# Shaping a nanobody against a gas vesicle synthesis protein

The target is a gas vesicle synthesis protein from Paracoccaceae, and the binder is a nanobody.

Target sequence: MEQPKPGSFSTEGGAAAMSMVEIIALARRALTAMNGSPIDAVAQCEGEDDGSWRVVIDVVESPARMGNNDLLCAYEIRVSPQGKVAGFQRLGRYHREDGSVG

Starting nanobody: EVQLVESGGGLVQAGGSLRLSCAASGFTVSKNVMYWYRQAPGKEREWVAAIFPGLSTKYADSVKGRFTISRDNSKNTVYLQMNSLKPEDTAVYYCNVQQFPGLGDTADYWGQGTQVTVSS

This is the structural model for those sequences.
């Protein structure tokens, strides 16, 4: 059951970070293809016990005319343990300054 | 149009090696996660390996250490090097890519598959 390891210190920082980077890149590409709005930020990237991933990405739905209070829209992308997009859901809209509370 | 054409299957003795190829057209393999799956008679299709646009690869536990997925970007082709083959590796092997046609939809594209038969 136990795999050989080079050391325990890098599991969370090394291997998980590399997988997370690839999952985020996939989710960004999928969202861009599904929605033409520019991506603002990856708000959340969370691994599940079964090896799947939940990625929340905000896009700029409407840029602010002045200032920095853009209207954002949050999307959830679910990714299977093998790296396939298994779900896509719009979570809702919010203004940038409102989201800073959360 | 997206097309995937597998080749390189055949009959091989247990302990032998085989290299599968998947020639892709209609998209760029280096910009997509590319997959190998397999389906043995009477069983569900199962995931075997993935190669991400970067250098990351992932493998099913049953093939880890024996199979290697790779790609040649200049030929838009993905490979599966299979070493130390066992009779349980006997299956039709499929190349696969997921595309995103828009509006929250996903589309899976599959090749016709290539038969691998491992004899004792």

The site spans the target's helical residues M18 to M34, its loop P81 to V85 and strand residue F88. Nothing was measured: all structures and binding effects are computational predictions.

Numbering is sequential along each chain, without an antibody scheme. Every swap was made in the nanobody, on the best design so far, called the running best. Target residues are marked as such.

## 1. K31S + L55G

In CDR1, the K31 backbone hydrogen-bonded to target R29, while L55 in CDR2 had no steady partner. Given these swaps, the model expected essentially unaltered binding, so the starting design stayed. S31 only grazed target R29 and G55 remained free, but binder N32 gained a hydrogen bond to that arginine, perhaps compensating.

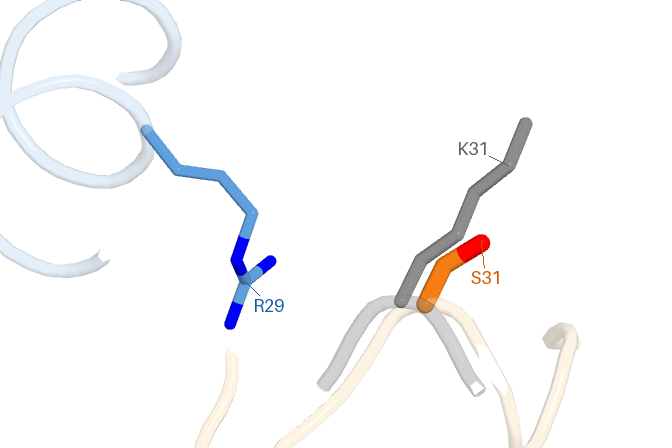
K31S beside target R29, with the old side chain gray, the new one orange and the target blue. Here and below, any dashes link polar atoms that lie close in one sampled model; the text goes by what most predictions agree on, which may be fewer bonds.

## 2. P53K + D108Y

P53 in CDR2 had no steady contact, and D108 in CDR3 formed a salt bridge with target K84. The bottom line was far poorer predicted binding. No reliable pose emerged. Tyrosine cannot supply the bridge's negative charge, though either swap could have been responsible.

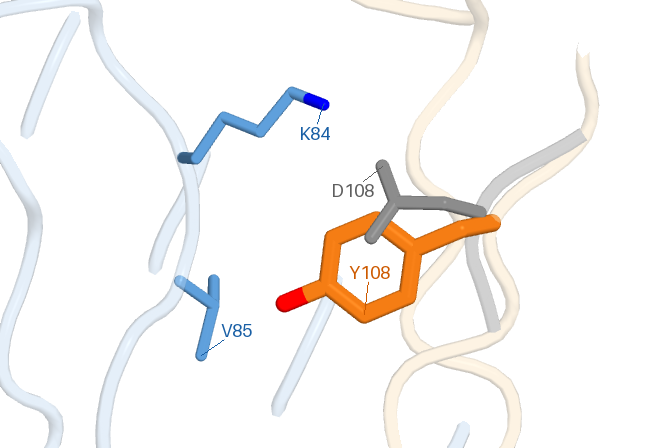
D108Y with target K84 and V85.

## 3. F100V

F100 in CDR3 rested against target A30, A33, M34 and V85. Once F100V was made, the binder was predicted to grip far more loosely than the running best. The model could not place it confidently. Valine is hydrophobic too, but was probably too short to cover this patch.

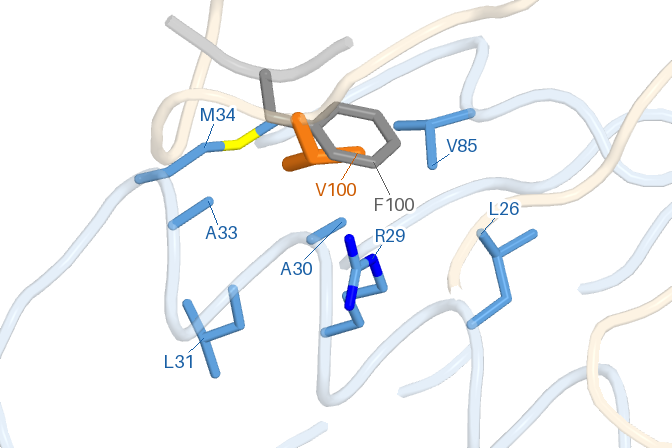
F100V among target residues including A30, A33, M34 and V85.

## 4. Q98N + G104Y

In CDR3, Q98 lay against target K84 and V85 and hydrogen-bonded to the latter's backbone, while G104 brushed target M34 and F88. The pair likely made a far looser binder, with no dependable pose. The shorter asparagine may have missed the backbone, or tyrosine may have crowded the loop.

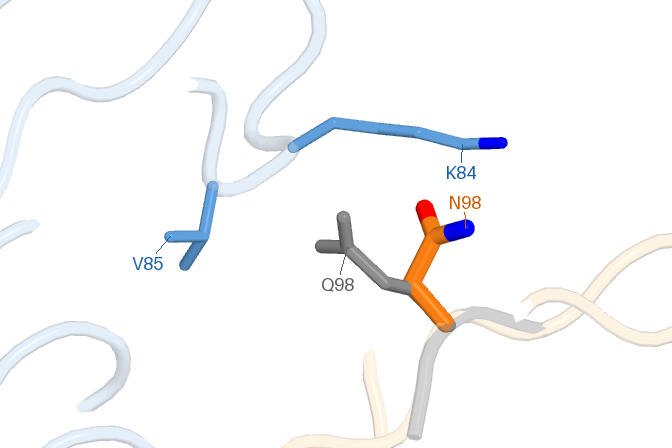
Q98N with target K84 and V85.

## 5. Y35R

Y35 in CDR1 hydrogen-bonded to the backbone of target Q82, G83 and K84 and leaned on that loop. Given Y35R, the model expected greatly diminished binding. Its placement was uncertain. Arginine replaced a flat ring with a positive charge near target K84, plausibly harming both packing and electrostatics.

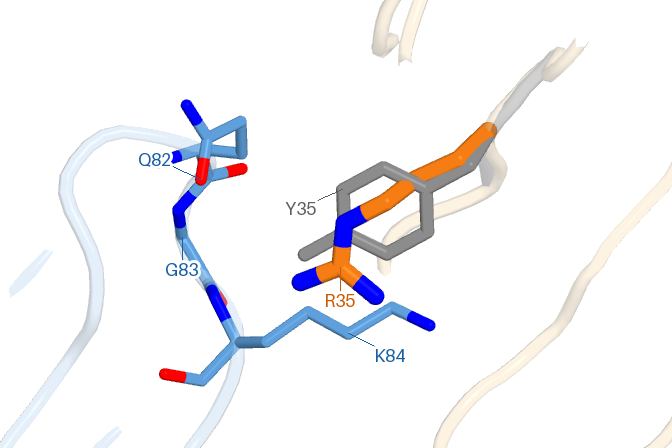
Y35R with target Q82, G83 and K84.

## 6. P101G

P101 in CDR3 had no lasting contact. The bottom line on P101G was improved predicted binding, and it became the running best. G101 lightly touched target A33 and M34, and binder G54 gained a backbone hydrogen bond to target E22. Removing proline's rigid ring may have let the binder settle more comfortably.

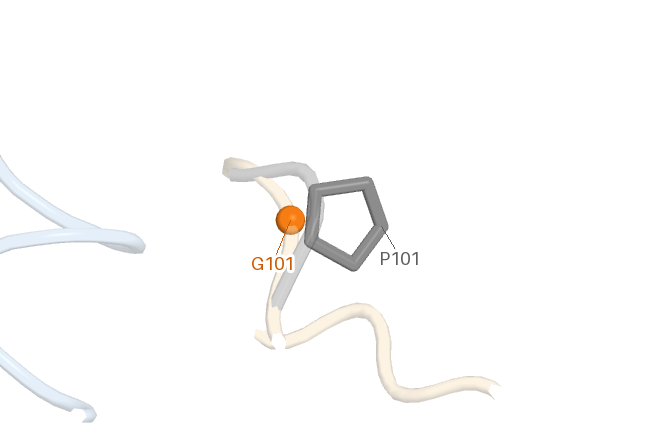
Close-up of P101G, with no target residue near enough to draw.

## 7. G101N + D108G

G101 grazed target A33 and M34, and D108 paired with target K84. Once both were swapped, the predicted grip was far looser. The binder adopted another pose, with neither new residue in steady contact. Losing the salt bridge was a plausible cause, but so was losing glycine's flexibility.

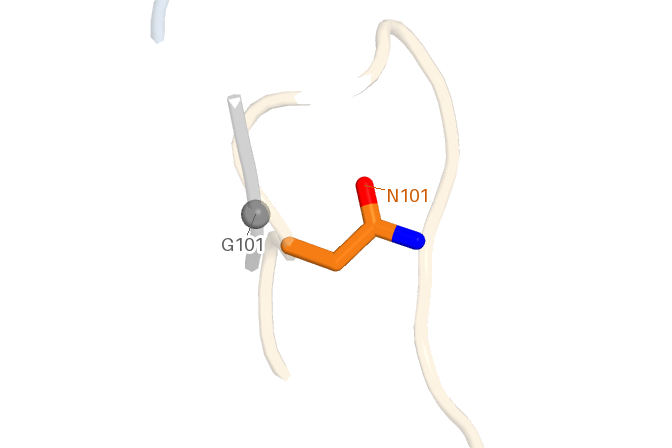
Close-up of G101N, with no target residue in range.

## 8. G104R

G104 made only glancing contact with target M34 and F88. G104R likely made the binder far looser than the running best. Arginine found no steady partner, while binder F52 lost its packing against target G83 and binder K58 its hydrogen bond to the target P81 backbone. These distant losses suggested that a side chain here disturbed the overall fit.

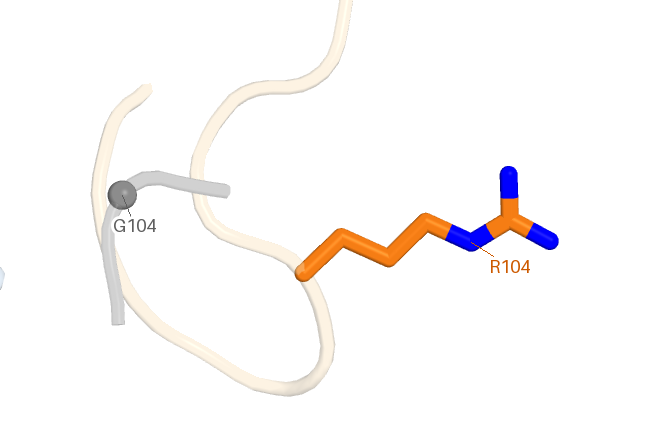
Close-up of G104R, with no target residue drawn.

## 9. F100L + G104Q

F100 now covered target L26, A30, M34 and V85, while G104 skimmed target M34 and F88. Given these swaps, the model expected much weaker binding and found no convincing pose. Both positions had already proved sensitive alone, so leucine could not be judged separately.

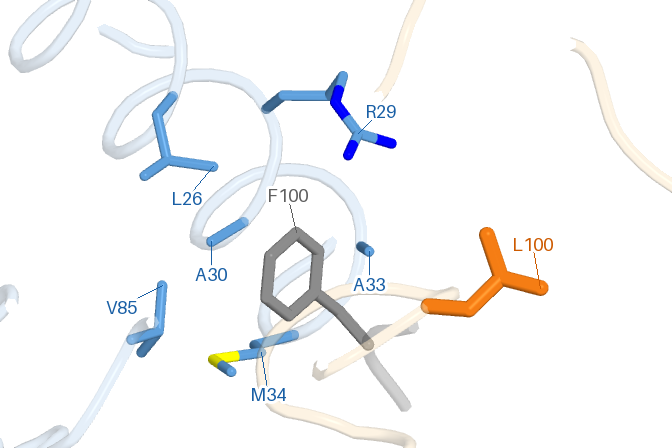
F100L among target residues including L26, A30, M34 and V85.

## 10. V29F + D105E

V29 in CDR1 had no steady contact, and D105 in CDR3 just reached target M34. The bottom line was improved predicted binding, making this the running best, with P101G retained.

F29 stayed off the target, and E105 still only grazed it. Binder Y35 gained packing on target G83 but let go of target Q82, binder F52 gained target I23, and binder K31 lost its bond to target R29. The benefit was probably indirect and could not be credited to either swap alone.

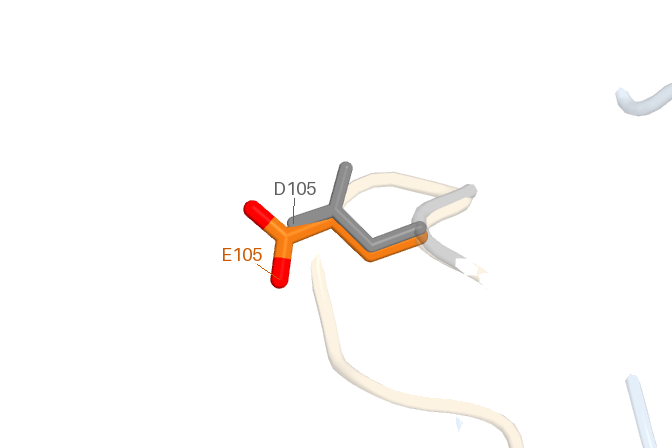
Close-up of D105E, with no target residue close enough to show.

## 11. F52K

F52 in CDR2 sat against target E22 and I23. Once F52K was made, the binder was expected to hold far more loosely. No trustworthy pose remained. Although lysine might have paired with the glutamate, the ring's broad nonpolar face apparently mattered more.

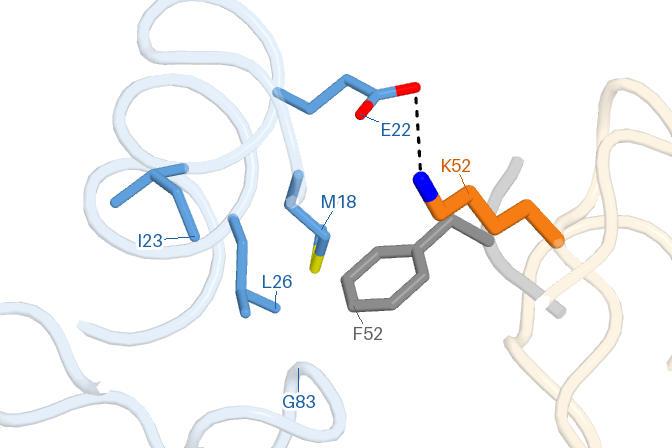
F52K with target M18, E22, I23, L26 and G83.

## 12. F52L + T106I

F52 contacted target E22 and I23, while T106 in CDR3 brushed target M34 and V85. Together the swaps likely made a looser binder. In a shifted pose, L52 met target M18 and E22, and I106 packed against target M34, V85 and G87. Binder G54 and S56 lost their backbone bonds to target E22, and binder F100 left target L26, perhaps outweighing the new packing.

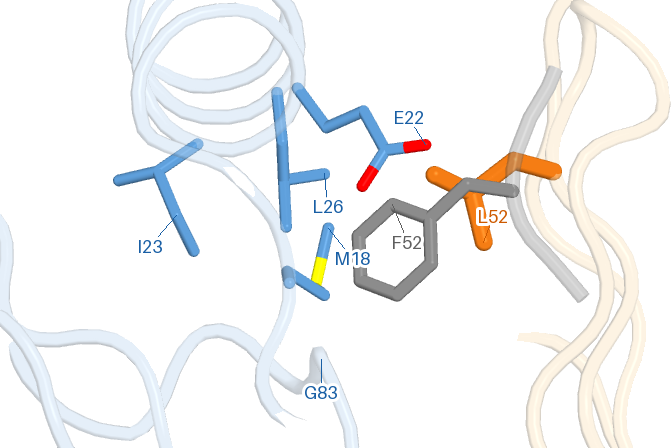
F52L with target M18, E22, I23, L26 and G83.

## 13. G104V

G104 lay at the fringe of target M34 and F88. Given G104V, the model expected diminished binding. Valine made no steady contact despite those hydrophobic neighbors. As with the larger replacements, the loop seemed to need glycine's small size or backbone freedom.

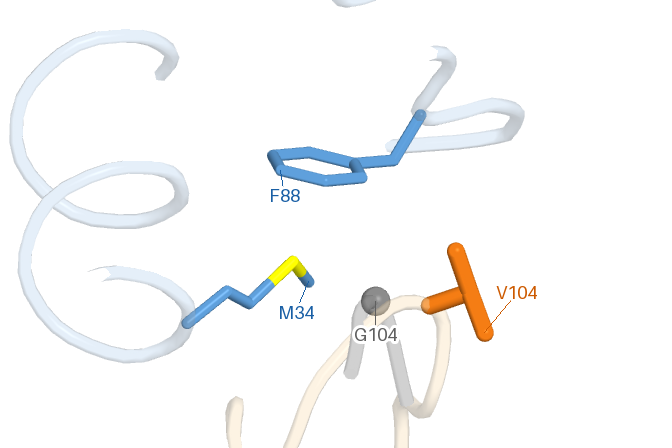
G104V with target M34 and F88.

## 14. V33T + F52I

V33 in CDR1 packed against target L26, and F52 against target E22 and I23. The bottom line was poorer predicted binding. The pose shifted, the more polar T33 lost its contact, and I52 met target M18 and E22. Binder K58 gained a salt bridge to target E22, but binder G54 and S56 lost their backbone bonds to it. The resemblance to variant 12 pointed toward the missing ring, without isolating it.

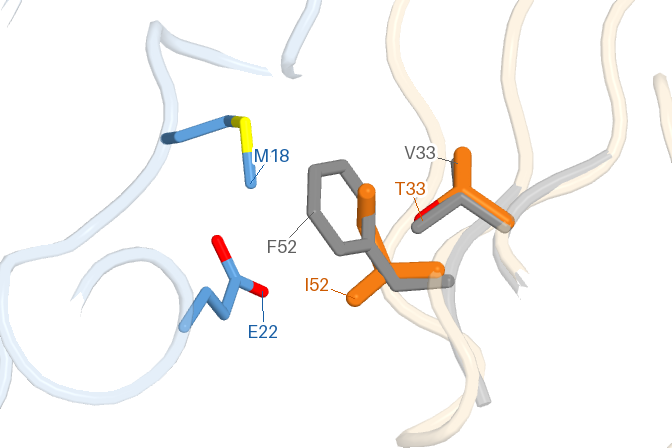
F52I and V33T, with target M18 and E22.

## 15. T106E

T106 lightly touched target M34 and V85. Once T106E was made, the predicted grip was far looser. Glutamate kept those faint contacts, and binder K31 even regained target R29. The contacts did not explain the drop, though a charge beside nonpolar residues may have been costly.

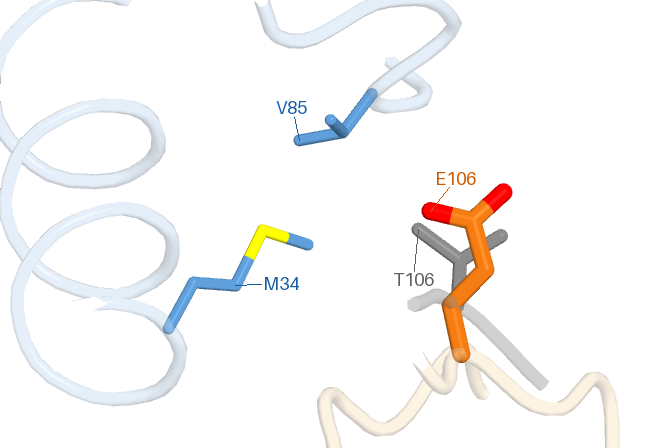
T106E with target M34 and V85.

## 16. F100M + E105R

F100 filled the patch of target L26, A30, M34 and V85, while E105 grazed target M34. The pair likely made a far looser binder. In a different pose, M100 lay against target M20, I24, V42 and C45, and R105 had no steady partner. Either losing the ring or reversing the charge could have dislodged the binder.

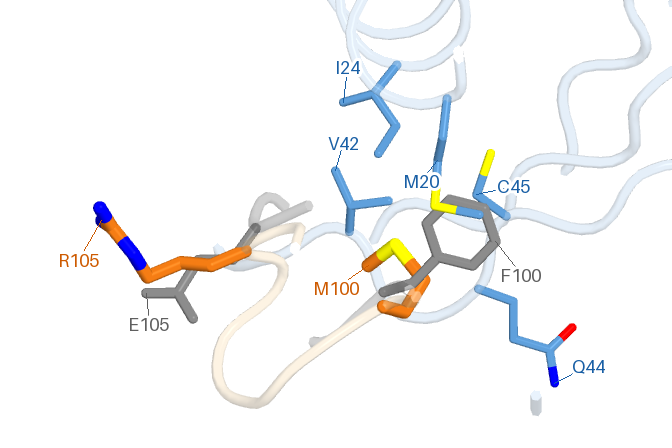
F100M and E105R, with target M20, I24, V42, Q44 and C45.

## 17. N32Q + P53Y

N32 in CDR1 hydrogen-bonded to target R29, and P53 brushed target E22. Given these swaps, the model expected greatly diminished binding. Y53 packed against target E22, A25 and R29, but the longer Q32 lost its contact, and binder Y35 no longer rested on target G83. The added packing apparently could not offset a lost bond or an altered CDR2 shape.

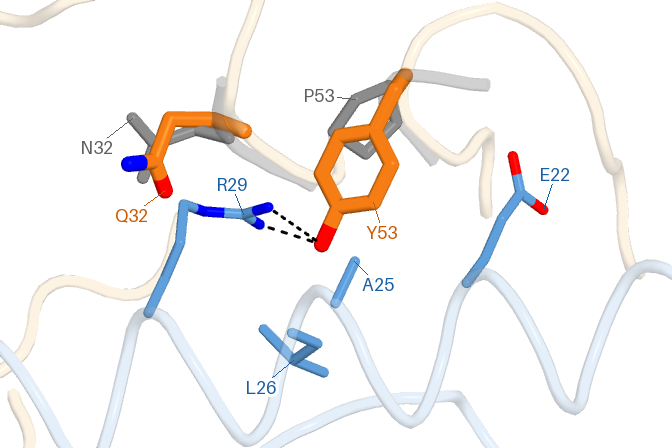
P53Y and N32Q, with target E22, A25, L26 and R29.

## 18. E105Y

E105 made only a slight contact with target M34. The bottom line on E105Y was far poorer predicted binding. The pose changed, leaving tyrosine without a steady partner. Since aspartate and glutamate both supported the original pose, an acidic residue may help here, though no salt bridge explained why.

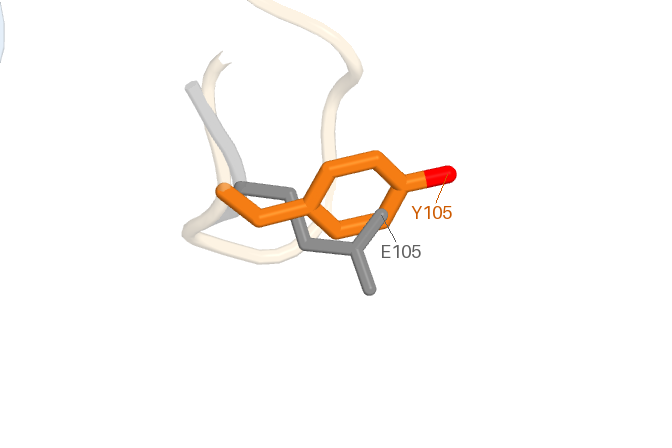
Close-up of E105Y, with no target residue within drawing distance.

## 19. P53L

P53 sat just within reach of target E22. Once P53L was made, the binder was predicted to grip far more loosely. Leucine only skimmed target E22 and A25, while binder Y35 traded packing on target G83 for a bond to the target K84 backbone. Every variant replacing this proline fared badly, suggesting that its rigidity shaped CDR2.

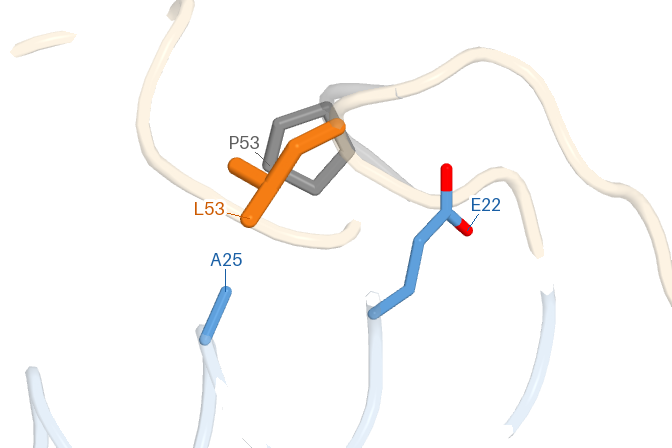
P53L with target E22 and A25.

## The resulting design

The overall best was variant 10, carrying V29F + P101G + D105E. It had a confidently modelled interface and was predicted to bind far better than the start.

Final nanobody: EVQLVESGGGLVQAGGSLRLSCAASGFTFSKNVMYWYRQAPGKEREWVAAIFPGLSTKYADSVKGRFTISRDNSKNTVYLQMNSLKPEDTAVYYCNVQQFGGLGETADYWGQGTQVTVSS

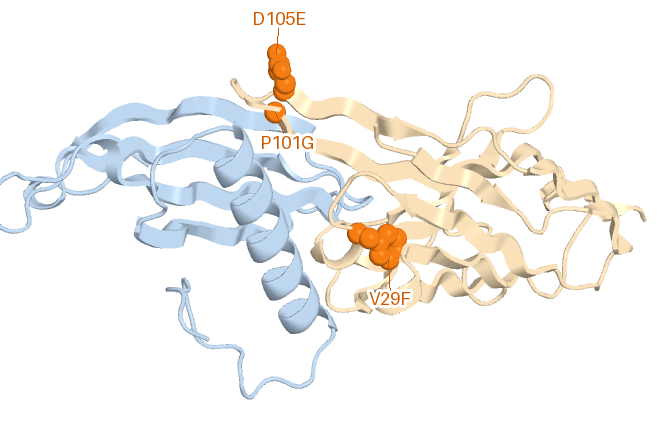
The final complex, with the target pale blue, the binder pale orange and side chains that differ from the start as orange spheres.

## What this target wants

On the target's helical face, the predictions favor aromatic rings: binder F100 over target L26, A30, M34 and V85, and binder F52 against target E22 and I23. Binder V33 adds nonpolar packing on target L26. Target E22 takes hydrogen bonds from the binder's G54 to S56 backbone and S56 side chain, while target R29 pairs with binder N32.

At the target's loop, they favor the ring and hydroxyl of binder Y35, with Q98 reaching the target V85 backbone. Binder Y37, N96 and an acidic D108 surround target K84, while framework W47 and CDR2's K58 meet target Q82 and P81. Support for N32, V33, Q98 and D108 came only from contacts and combined swaps, and Y37, W47, K58 and N96 were never varied.

Binder residues with little contact mattered too: the predictions favor proline at 53, glycine at 101 and 104, and an acidic side chain at 105. They argue against replacing the rings at 35, 52 or 100, adding bulk at 104, or putting glutamate at 106.